# Nanobody variants against a DUF3805 domain-containing protein

The target is a DUF3805 domain-containing protein from Gammaproteobacteria.

Target sequence: MTTANHPLWTAHCPQDWVMETDEDSVLLYDPDNGVGTLEISCFCKEDGSTTAEELLDLAADTIASGARRMDVNLGGMDGLLFFYTEEGMAWKEWYLAAGSCIFFITYDCPEELEGAEDDELVEIIGSLKIK

Starting nanobody, numbered sequentially along the chain: QVQLQESGGGLVQAGESLRLSCAASGGRVGRYVFGWFRQAPGKEREFVASIFSLIGETYAMDFVKGRFTISRDNSKNTLYLQMNSLKPEDTAVYYCAATRRRGNYDSAEGYDYWGQGTQVTVSS

Computed backbone of the complex, before any changes:
């Protein structure tokens, strides 16, 4: 495991995965043996804790689409996980409350390979920490 | 799958304004980054502006900042590029594009879906 490092947060990721950092997000994937791409974004407000209502408001479009959803707790963060298939790709979306911040996380892979990297995803997301 | 159709291009004189539209359809568009690109003859496709639909966050290149504004109309699933104070160097084919990833939003290679383009010609 290595450390994925962003100005607002850290995570642990598998050593064979690469990290591509952009201004507002981080892409994580295994270029040689991987099947999908994980993208992590974080939005923080100045005060007050993120509420369940704020997560639902942010996810409103995905809720309206009828995607299957679950309540989750990952790394001590309560939130929502959505699943759906689009154009042959299996998608997952996480909306996680982290103090005054929200993690918005997406993962996609070919539909026939769904689940192949689930253990890695749970480990990465469960290691997220706000700095 | 997102389908994109641009409209609103045409011939205008320097200093005038023009509004381009991009009608987006096909699934859950609220998670897409939408971008406008342009390509002048003999040049590479150039990033102009983008919007991340989830939070309404916008980005625009310095050469158009203050003159061009990207926006969206959620009720019509349509994106706009308002182009004010047009200059002859703004002459190009303008393309609407979409991607599910925020990373590389300013690179054409980061976009998965493209419209066919609309010509904007600014005469002096």
């Amino acid at each position: 495991m290595t450390t994925a490092n962003h100005p607002l947060w850290t995570a642990h990721c598998p050593q064979d995965w690469v990290m591509e950092t952009d201004e507002d997000s981080v892409l994580l994937y295994d270029p040689d043996n991987g099947v999908g791409t994980l993208e992590i974004s974080c939005f923080c407000k100045e005060d007050g804790s993120t509420t369940a209502e704020e997560l639902l408001d942010l996810a409103a479009d995905t809720i309206a689409s009828g995607a299957r959803r679950m309540d989750v707790n990952l790394g001590g963060m309560d939130g929502l996980l959505f699943f759906y298939t689009e154009e042959g790709m299996a998608w997952k979306e996480w909306y996680l409350a982290a103090g005054s911040c929200i993690f918005f996380i997406t993962y996609d892979c070919p539909e026939e390979l769904e689940g192949a990297e689930d253990d890695e995803l749970v480990e990465i997301i469960g290691s997220l920490k706000i700095k | 799958q997102v389908q994109l159709q641009e409209s609103g291009g045409g011939l205008v004189q320097a200093g005038e304004s023009l509004r381009l539209s991009c009608a987006a359809s096909g699934g859950r568009v609220g998670r897409y980054v939408f971008g406008w690109f342009r390509q002048a003859p003999g040049k590479e496709r150039e990033f102009v502006a983008s919007i991340f639909s989830l939070i309404g966050e916008t980005y625009a290149m310095d050469f158009v900042k203050g003159r061009f504004t990207i926006s969206r109309d959620n009720s019509k699933n349509t994106l706009y590029l308002q182009m004010n104070s047009l200059k002859p160097e703004d002459t190009a084919v303008y393309y609407c594009a979409a991607t599910r990833r925020r990373g590389n939003y300013d690179s054409a290679e980061g976009y998965d879906y493209w419209g066919q383009g609309t010509q904007v010609t600014v005469s002096s």

Every structure and outcome here comes from a computer prediction, and none has been measured in an experiment.

## I55F+R101H

Q: The binder's Ile55, in CDR2, rests on target Phe43, while Arg101, in CDR3, lies against target Thr37 and forms a salt bridge with Asp108. What happens with I55F+R101H?

A: The variant comes out far ahead of the starting design in the prediction and becomes the running best. Phe55 reaches target Leu58 and Phe104 as well as Phe43, and His101 hydrogen-bonds to Asp108. The larger ring plausibly fills this hydrophobic patch better, though neither mutation can be credited alone.

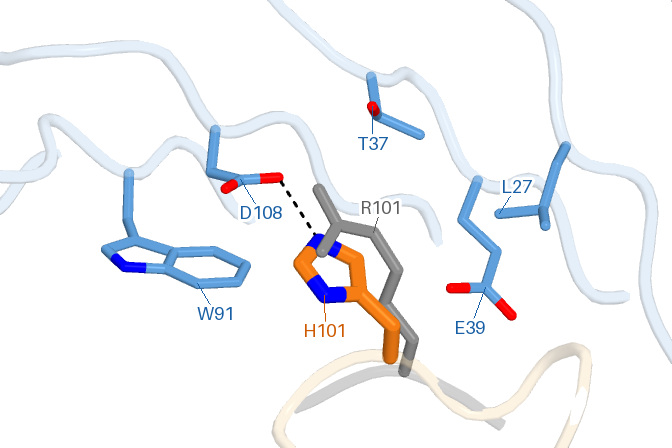
R101H near target Thr37, Glu39 and Asp108, with the old side chain gray, the new one orange and target residues blue. Here and below, any dashes link polar atoms that lie close in one sampled model; the text follows the consensus of the predictions, so the two can differ.

## R31Q+R102K

Q: Binder Arg31, in CDR1, hydrogen-bonds to target Thr62 and Tyr95 and pairs with Glu93. Arg102, in CDR3, forms a salt bridge with target Glu39 and hydrogen bonds with Ser41, Thr106 and the target backbone. How does R31Q+R102K fare?

A: Computed binding goes down sharply, and both mutations are dropped. No reliable pose emerges, so the new contacts are unknown. Lysine keeps the charge but lacks arginine's flat guanidinium group, which can donate hydrogen bonds in several directions. That may matter at 102, although R31Q could contribute.

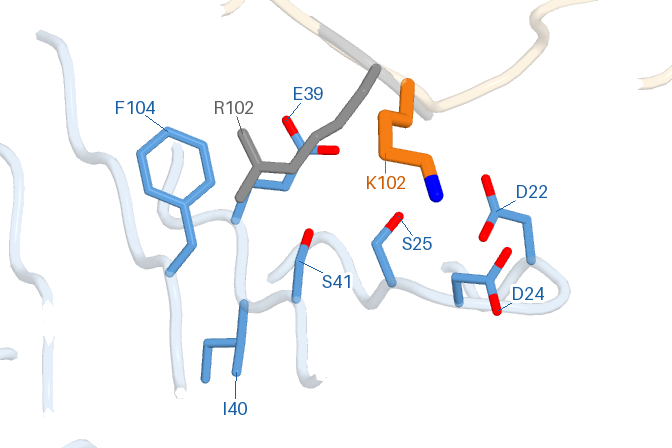
R102K beside target Glu39, Ser41 and Phe104.

## E57T+G103V

Q: Binder Glu57, in CDR2, touches target Phe43 and sits near the like-charged Asp24. Gly103, in CDR3, offers only a backbone hydrogen bond to target Glu39. What does E57T+G103V do?

A: It outperforms the running best in silico, and both mutations are carried forward. Thr57 still touches Phe43, now without a negative charge. Val103 keeps the backbone bond and settles against target Glu20, Ser25, Val26, Leu27 and Glu39. Relieved repulsion, a filled gap or both could explain the gain.

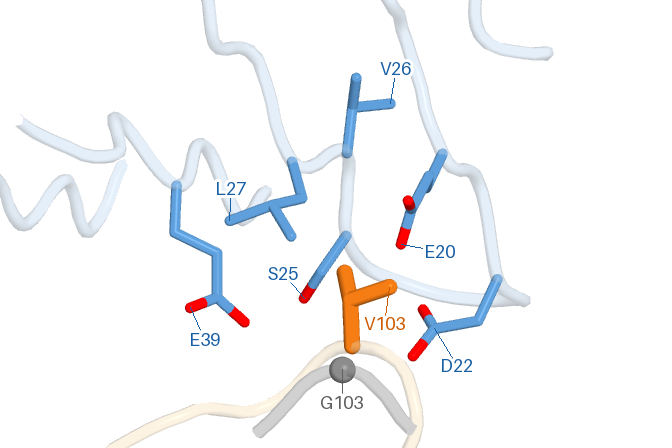
G103V among target Glu20, Ser25, Val26, Leu27 and Glu39.

## R31K+F52G

Q: Binder Arg31 now hydrogen-bonds to target Thr62 and Tyr84 and pairs with Glu93, while Phe52, in CDR2, lies against target Phe43 and Phe104. Where does R31K+F52G land?

A: Far behind in the prediction, so the running best stands. Lys31 retains the links to Thr62 and Glu93, but Gly52 makes no lasting contact, and binder Phe55 loses touch with target Phe104. Removing a ring from the aromatic cluster is the likelier cause.

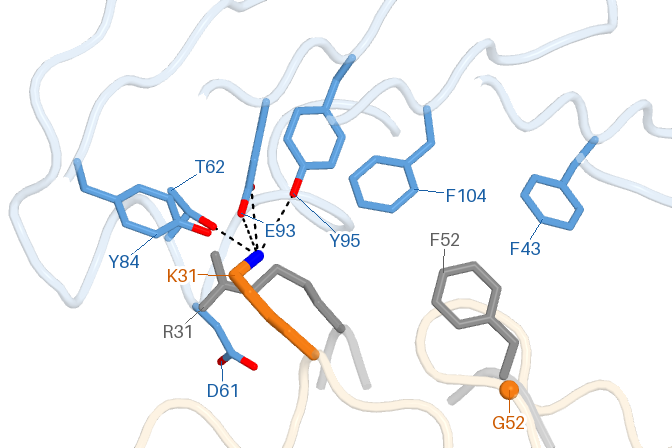
R31K and F52G with target Phe43, Thr62, Glu93 and Phe104.

## R31T+Y105V

Q: Binder Arg31 engages target Thr62, Tyr84 and Glu93. Tyr105, in CDR3, leans on target Asp22 and hydrogen-bonds to Glu23. What follows from R31T+Y105V?

A: Computed binding stays about level, and the variant is not adopted. Thr31 trades the polar links for contact with target Phe104, and Val105 has no consistent partner. Neither original side chain seems essential, although opposing effects could be cancelling.

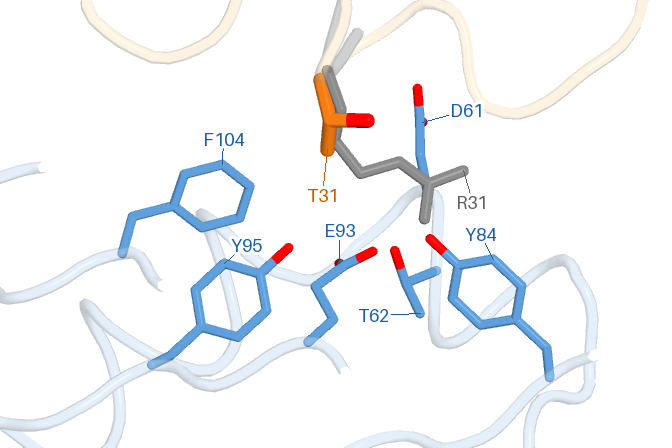
R31T near target Thr62, Tyr84, Glu93 and Phe104.

## F55T+R100H

Q: Binder Phe55 contacts target Phe43, Leu58, Ile102 and Phe104. Arg100, in CDR3, rests on target Trp91, hydrogen-bonds to Tyr84 and forms salt bridges with Glu86 and Glu93. How does F55T+R100H compare?

A: It underperforms in silico and is set aside. Thr55 reaches only Phe43, and His100 keeps only Trp91. Lost hydrophobic coverage and lost charge pairing are both plausible costs, as histidine is shorter than arginine and mostly neutral.

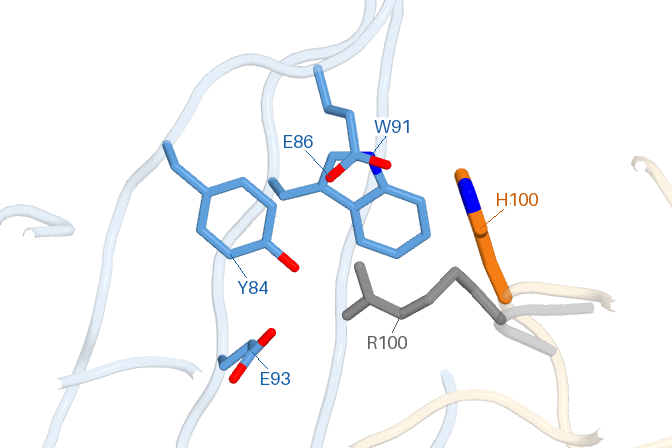
R100H facing target Tyr84, Glu86, Trp91 and Glu93.

## R28I+H101Y

Q: Binder Arg28, in CDR1, lies along target helix residues Asp61, Ala64 and Ser65, and His101 now hydrogen-bonds to target Glu39. What is the effect of R28I+H101Y?

A: Computed binding goes up, making this the new running best. Ile28 touches only Asp61, whereas Tyr101 spreads across target Leu27, Thr37, Glu39 and Asp108 and hydrogen-bonds to Asp108. A broad ring with a polar tip appears to suit this mixed surface, though R28I may share the credit.

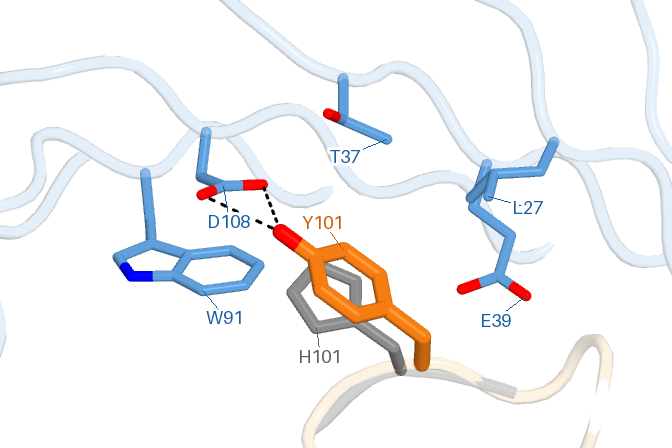
H101Y beside target Leu27, Thr37, Glu39 and Asp108.

## Y32E+R102Q

Q: Binder Tyr32, in CDR1, hydrogen-bonds to target Glu86, and Arg102 engages target Glu39, Ser41, Phe104 and Thr106. What does the prediction make of Y32E+R102Q?

A: The variant comes out far behind and is discarded. Without a dependable pose, any explanation rests on chemistry: Glu32 would bring a negative charge toward Glu86, and neutral Gln102 cannot form a salt bridge with Glu39.

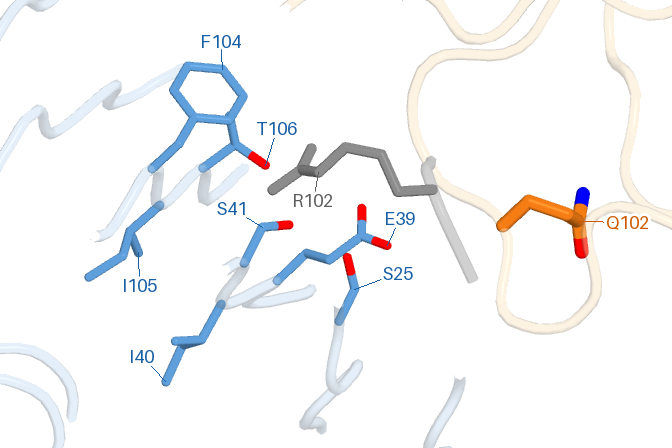
R102Q, with the variant overlaid on the earlier design's pose, near target Glu39, Ser41, Phe104 and Thr106.

## Y101L+Y113R

Q: Binder Tyr101 covers target Leu27, Thr37 and Glu39 and bonds to Asp108. Tyr113, also in CDR3, hydrogen-bonds to target Glu87. How does Y101L+Y113R turn out?

A: Computed binding drops steeply, leaving the running best in place. The complex cannot be modelled with confidence. Leucine lacks the hydrogen-bonding group that arginine, histidine and tyrosine each offered at 101. Arg113 might seem to suit Glu87, but its effect cannot be separated.

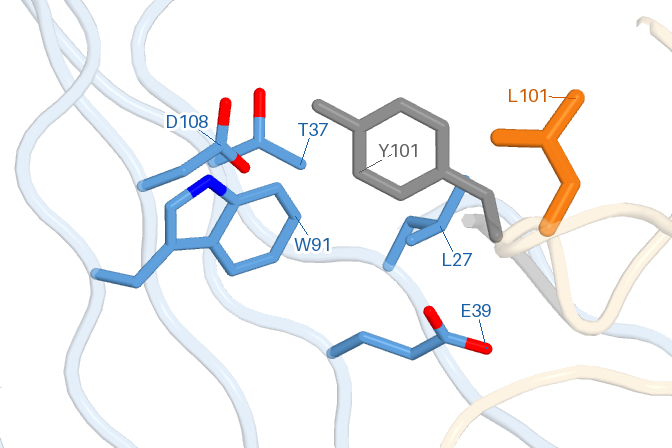
Y101L near target Leu27, Thr37, Glu39 and Asp108.

## N104E+Y105F

Q: In CDR3, binder Asn104 hydrogen-bonds to target Glu20 and, through its backbone, to Asp22. Tyr105 rests on target Asp22 and Glu23 and hydrogen-bonds to the latter. What happens with N104E+Y105F?

A: The variant underperforms by a wide margin in silico and is not kept. Glu104 sits close to the like-charged Glu20, and Phe105 retains only Asp22. Since valine at 105 was tolerated alongside R31T, repulsion at 104 is the stronger suspect.

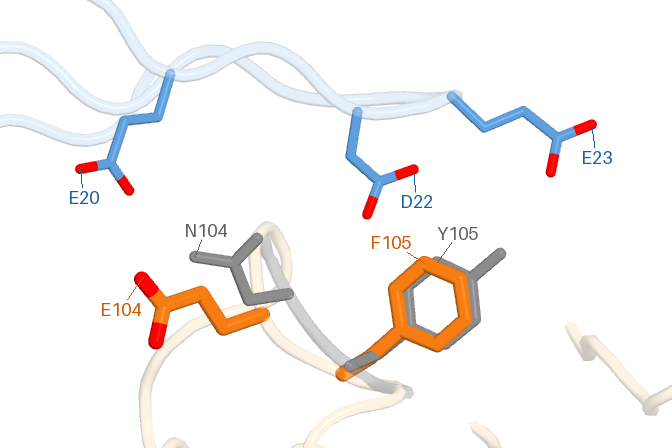
N104E and Y105F next to target Glu20, Asp22 and Glu23.

## Y101H+R102S

Q: Binder Tyr101 spans the target from Leu27 to Asp108, and Arg102 bonds to target Glu39, Ser41 and Thr106. Where does Y101H+R102S stand?

A: It falls far behind in the prediction, so neither mutation stays. His101 preserves most of tyrosine's contacts, including the bond to Asp108. Ser102 keeps the backbone bond to Glu39 and finds target Ser25, but gives up the salt bridge and the links to Ser41, Phe104 and Thr106. Histidine served at 101 earlier, so R102S probably accounts for most of the drop.

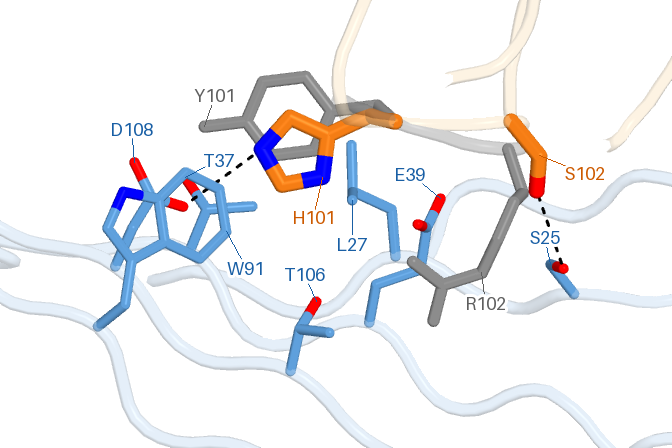
Y101H and R102S with target Ser25, Glu39, Thr106 and Asp108.

## F55L+R102H

Q: Binder Phe55 sits against target Phe43, Leu58 and Phe104, while Arg102 pairs with target Glu39 and reaches Ser41 and Thr106. What comes of F55L+R102H?

A: Computed binding goes far down, and the running best is unchanged. The pose is too uncertain to read contacts from. Histidine probably lacks the reach and steady charge needed at 102, and the smaller Leu55 may add to the cost.

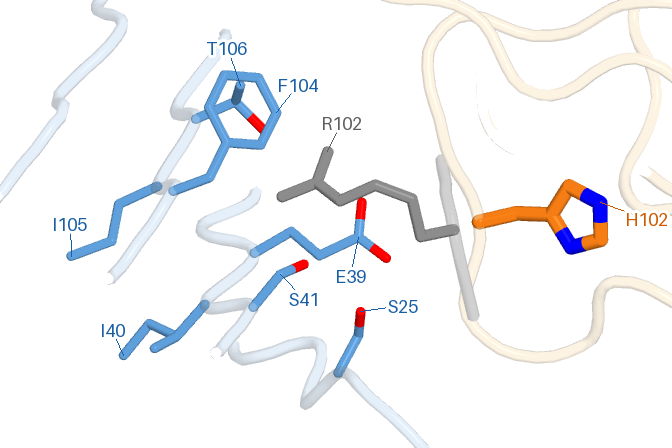
R102H, with the variant superposed on the earlier design's pose, beside target Glu39, Ser41 and Thr106.

## F55H+R102W

Q: Binder Phe55 occupies the target's hydrophobic patch, and Arg102 ties into target Glu39, Ser41 and Thr106. How does F55H+R102W perform?

A: It underperforms heavily in silico and is rejected. Again no trustworthy pose is found. His55 would put a polar ring among hydrophobic side chains, and Trp102 offers bulk without positive charge. Either could be responsible.

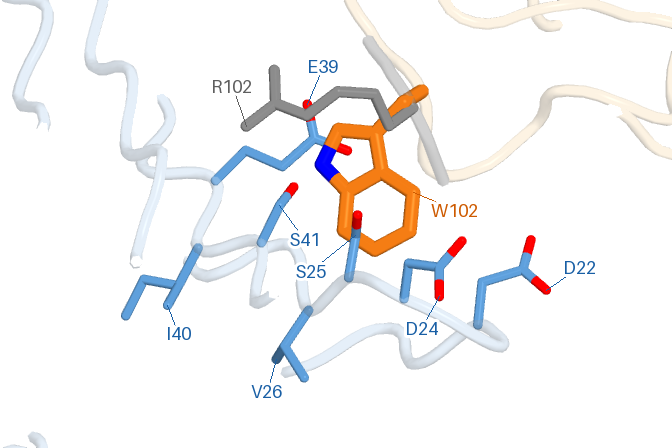
R102W, with the variant placed on the earlier design's pose, near target Asp24, Glu39 and Ser41.

## Y32F+F55L

Q: Binder Tyr32 hydrogen-bonds to target Glu86, and Phe55 touches target Phe43, Leu58 and Phe104. What is the result of Y32F+F55L?

A: The variant comes out far behind in the prediction and is dropped. Phe32, lacking the hydroxyl, has no stable contact with the target. Leu55 keeps Phe43 and Leu58 but misses Phe104. Both changes are chemically modest, yet each removes a contact, and their shares of the loss are unknown.

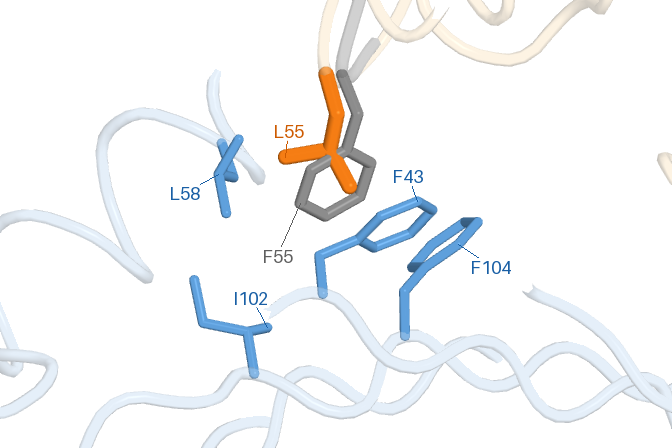
F55L among target Phe43, Leu58, Ile102 and Phe104.

## F55W+V103F

Q: Binder Phe55 meets target Phe43, Leu58 and Phe104, while Val103 nestles against target Glu20, Asp22, Ser25, Val26 and Leu27. What does F55W+V103F do?

A: Computed binding goes down greatly, and the running best holds. Trp55 touches only Phe43, and binder Phe52 loses its contact with that residue. Phe103 picks up target Thr21 but leaves Ser25 and Val26. One or both side chains may be too large for their sites.

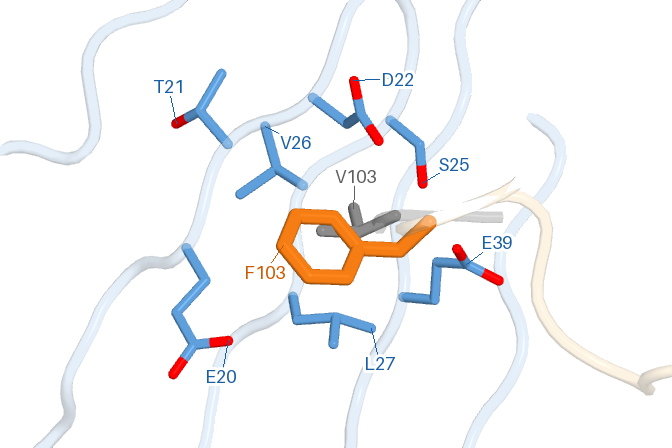
V103F beside target Glu20, Thr21, Asp22, Ser25, Val26 and Leu27.

## The resulting design

The overall best carries R28I+I55F+E57T+R101Y+G103V. It comes out far ahead of the starting nanobody in the prediction, with a confidently modelled interface.

Final sequence: QVQLQESGGGLVQAGESLRLSCAASGGIVGRYVFGWFRQAPGKEREFVASIFSLFGTTYAMDFVKGRFTISRDNSKNTLYLQMNSLKPEDTAVYYCAATRYRVNYDSAEGYDYWGQGTQVTVSS

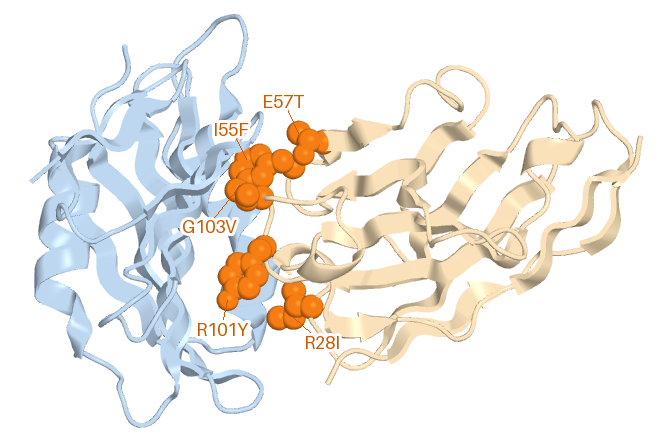
The whole final complex, with the target pale blue, the binder pale orange and the side chains that differ from the start as orange spheres.

## What this target wants from a binder

Because mutations came in pairs, these preferences are inferences. The predictions favor arginine at binder position 102, facing target Glu39, Ser41 and Thr106: every variant replacing it fell far behind, even with lysine. Beside it, they favor tyrosine at 101, which combines a broad surface with a hydrogen bond to target Asp108, and compact valine at 103, against target Ser25, Val26 and Leu27.

For the hydrophobic patch of target Phe43, Leu58 and Phe104, they favor phenylalanine at binder positions 52 and 55. Variants with smaller, more polar or bulkier residues at 55 all trailed. Near the target's acidic Glu86 and Glu87, they favor keeping binder Arg100, Tyr32 and Tyr113 as hydrogen-bond donors. Binder positions 31 and 105 appear more forgiving.

The predictions argue against glutamate at binder positions 32, 57 and 104, each near a target acid, and against overfilling 55 or 103. They favor well-fitted nonpolar side chains on the hydrophobic surfaces, with neutral or positive partners for the target's carboxylates.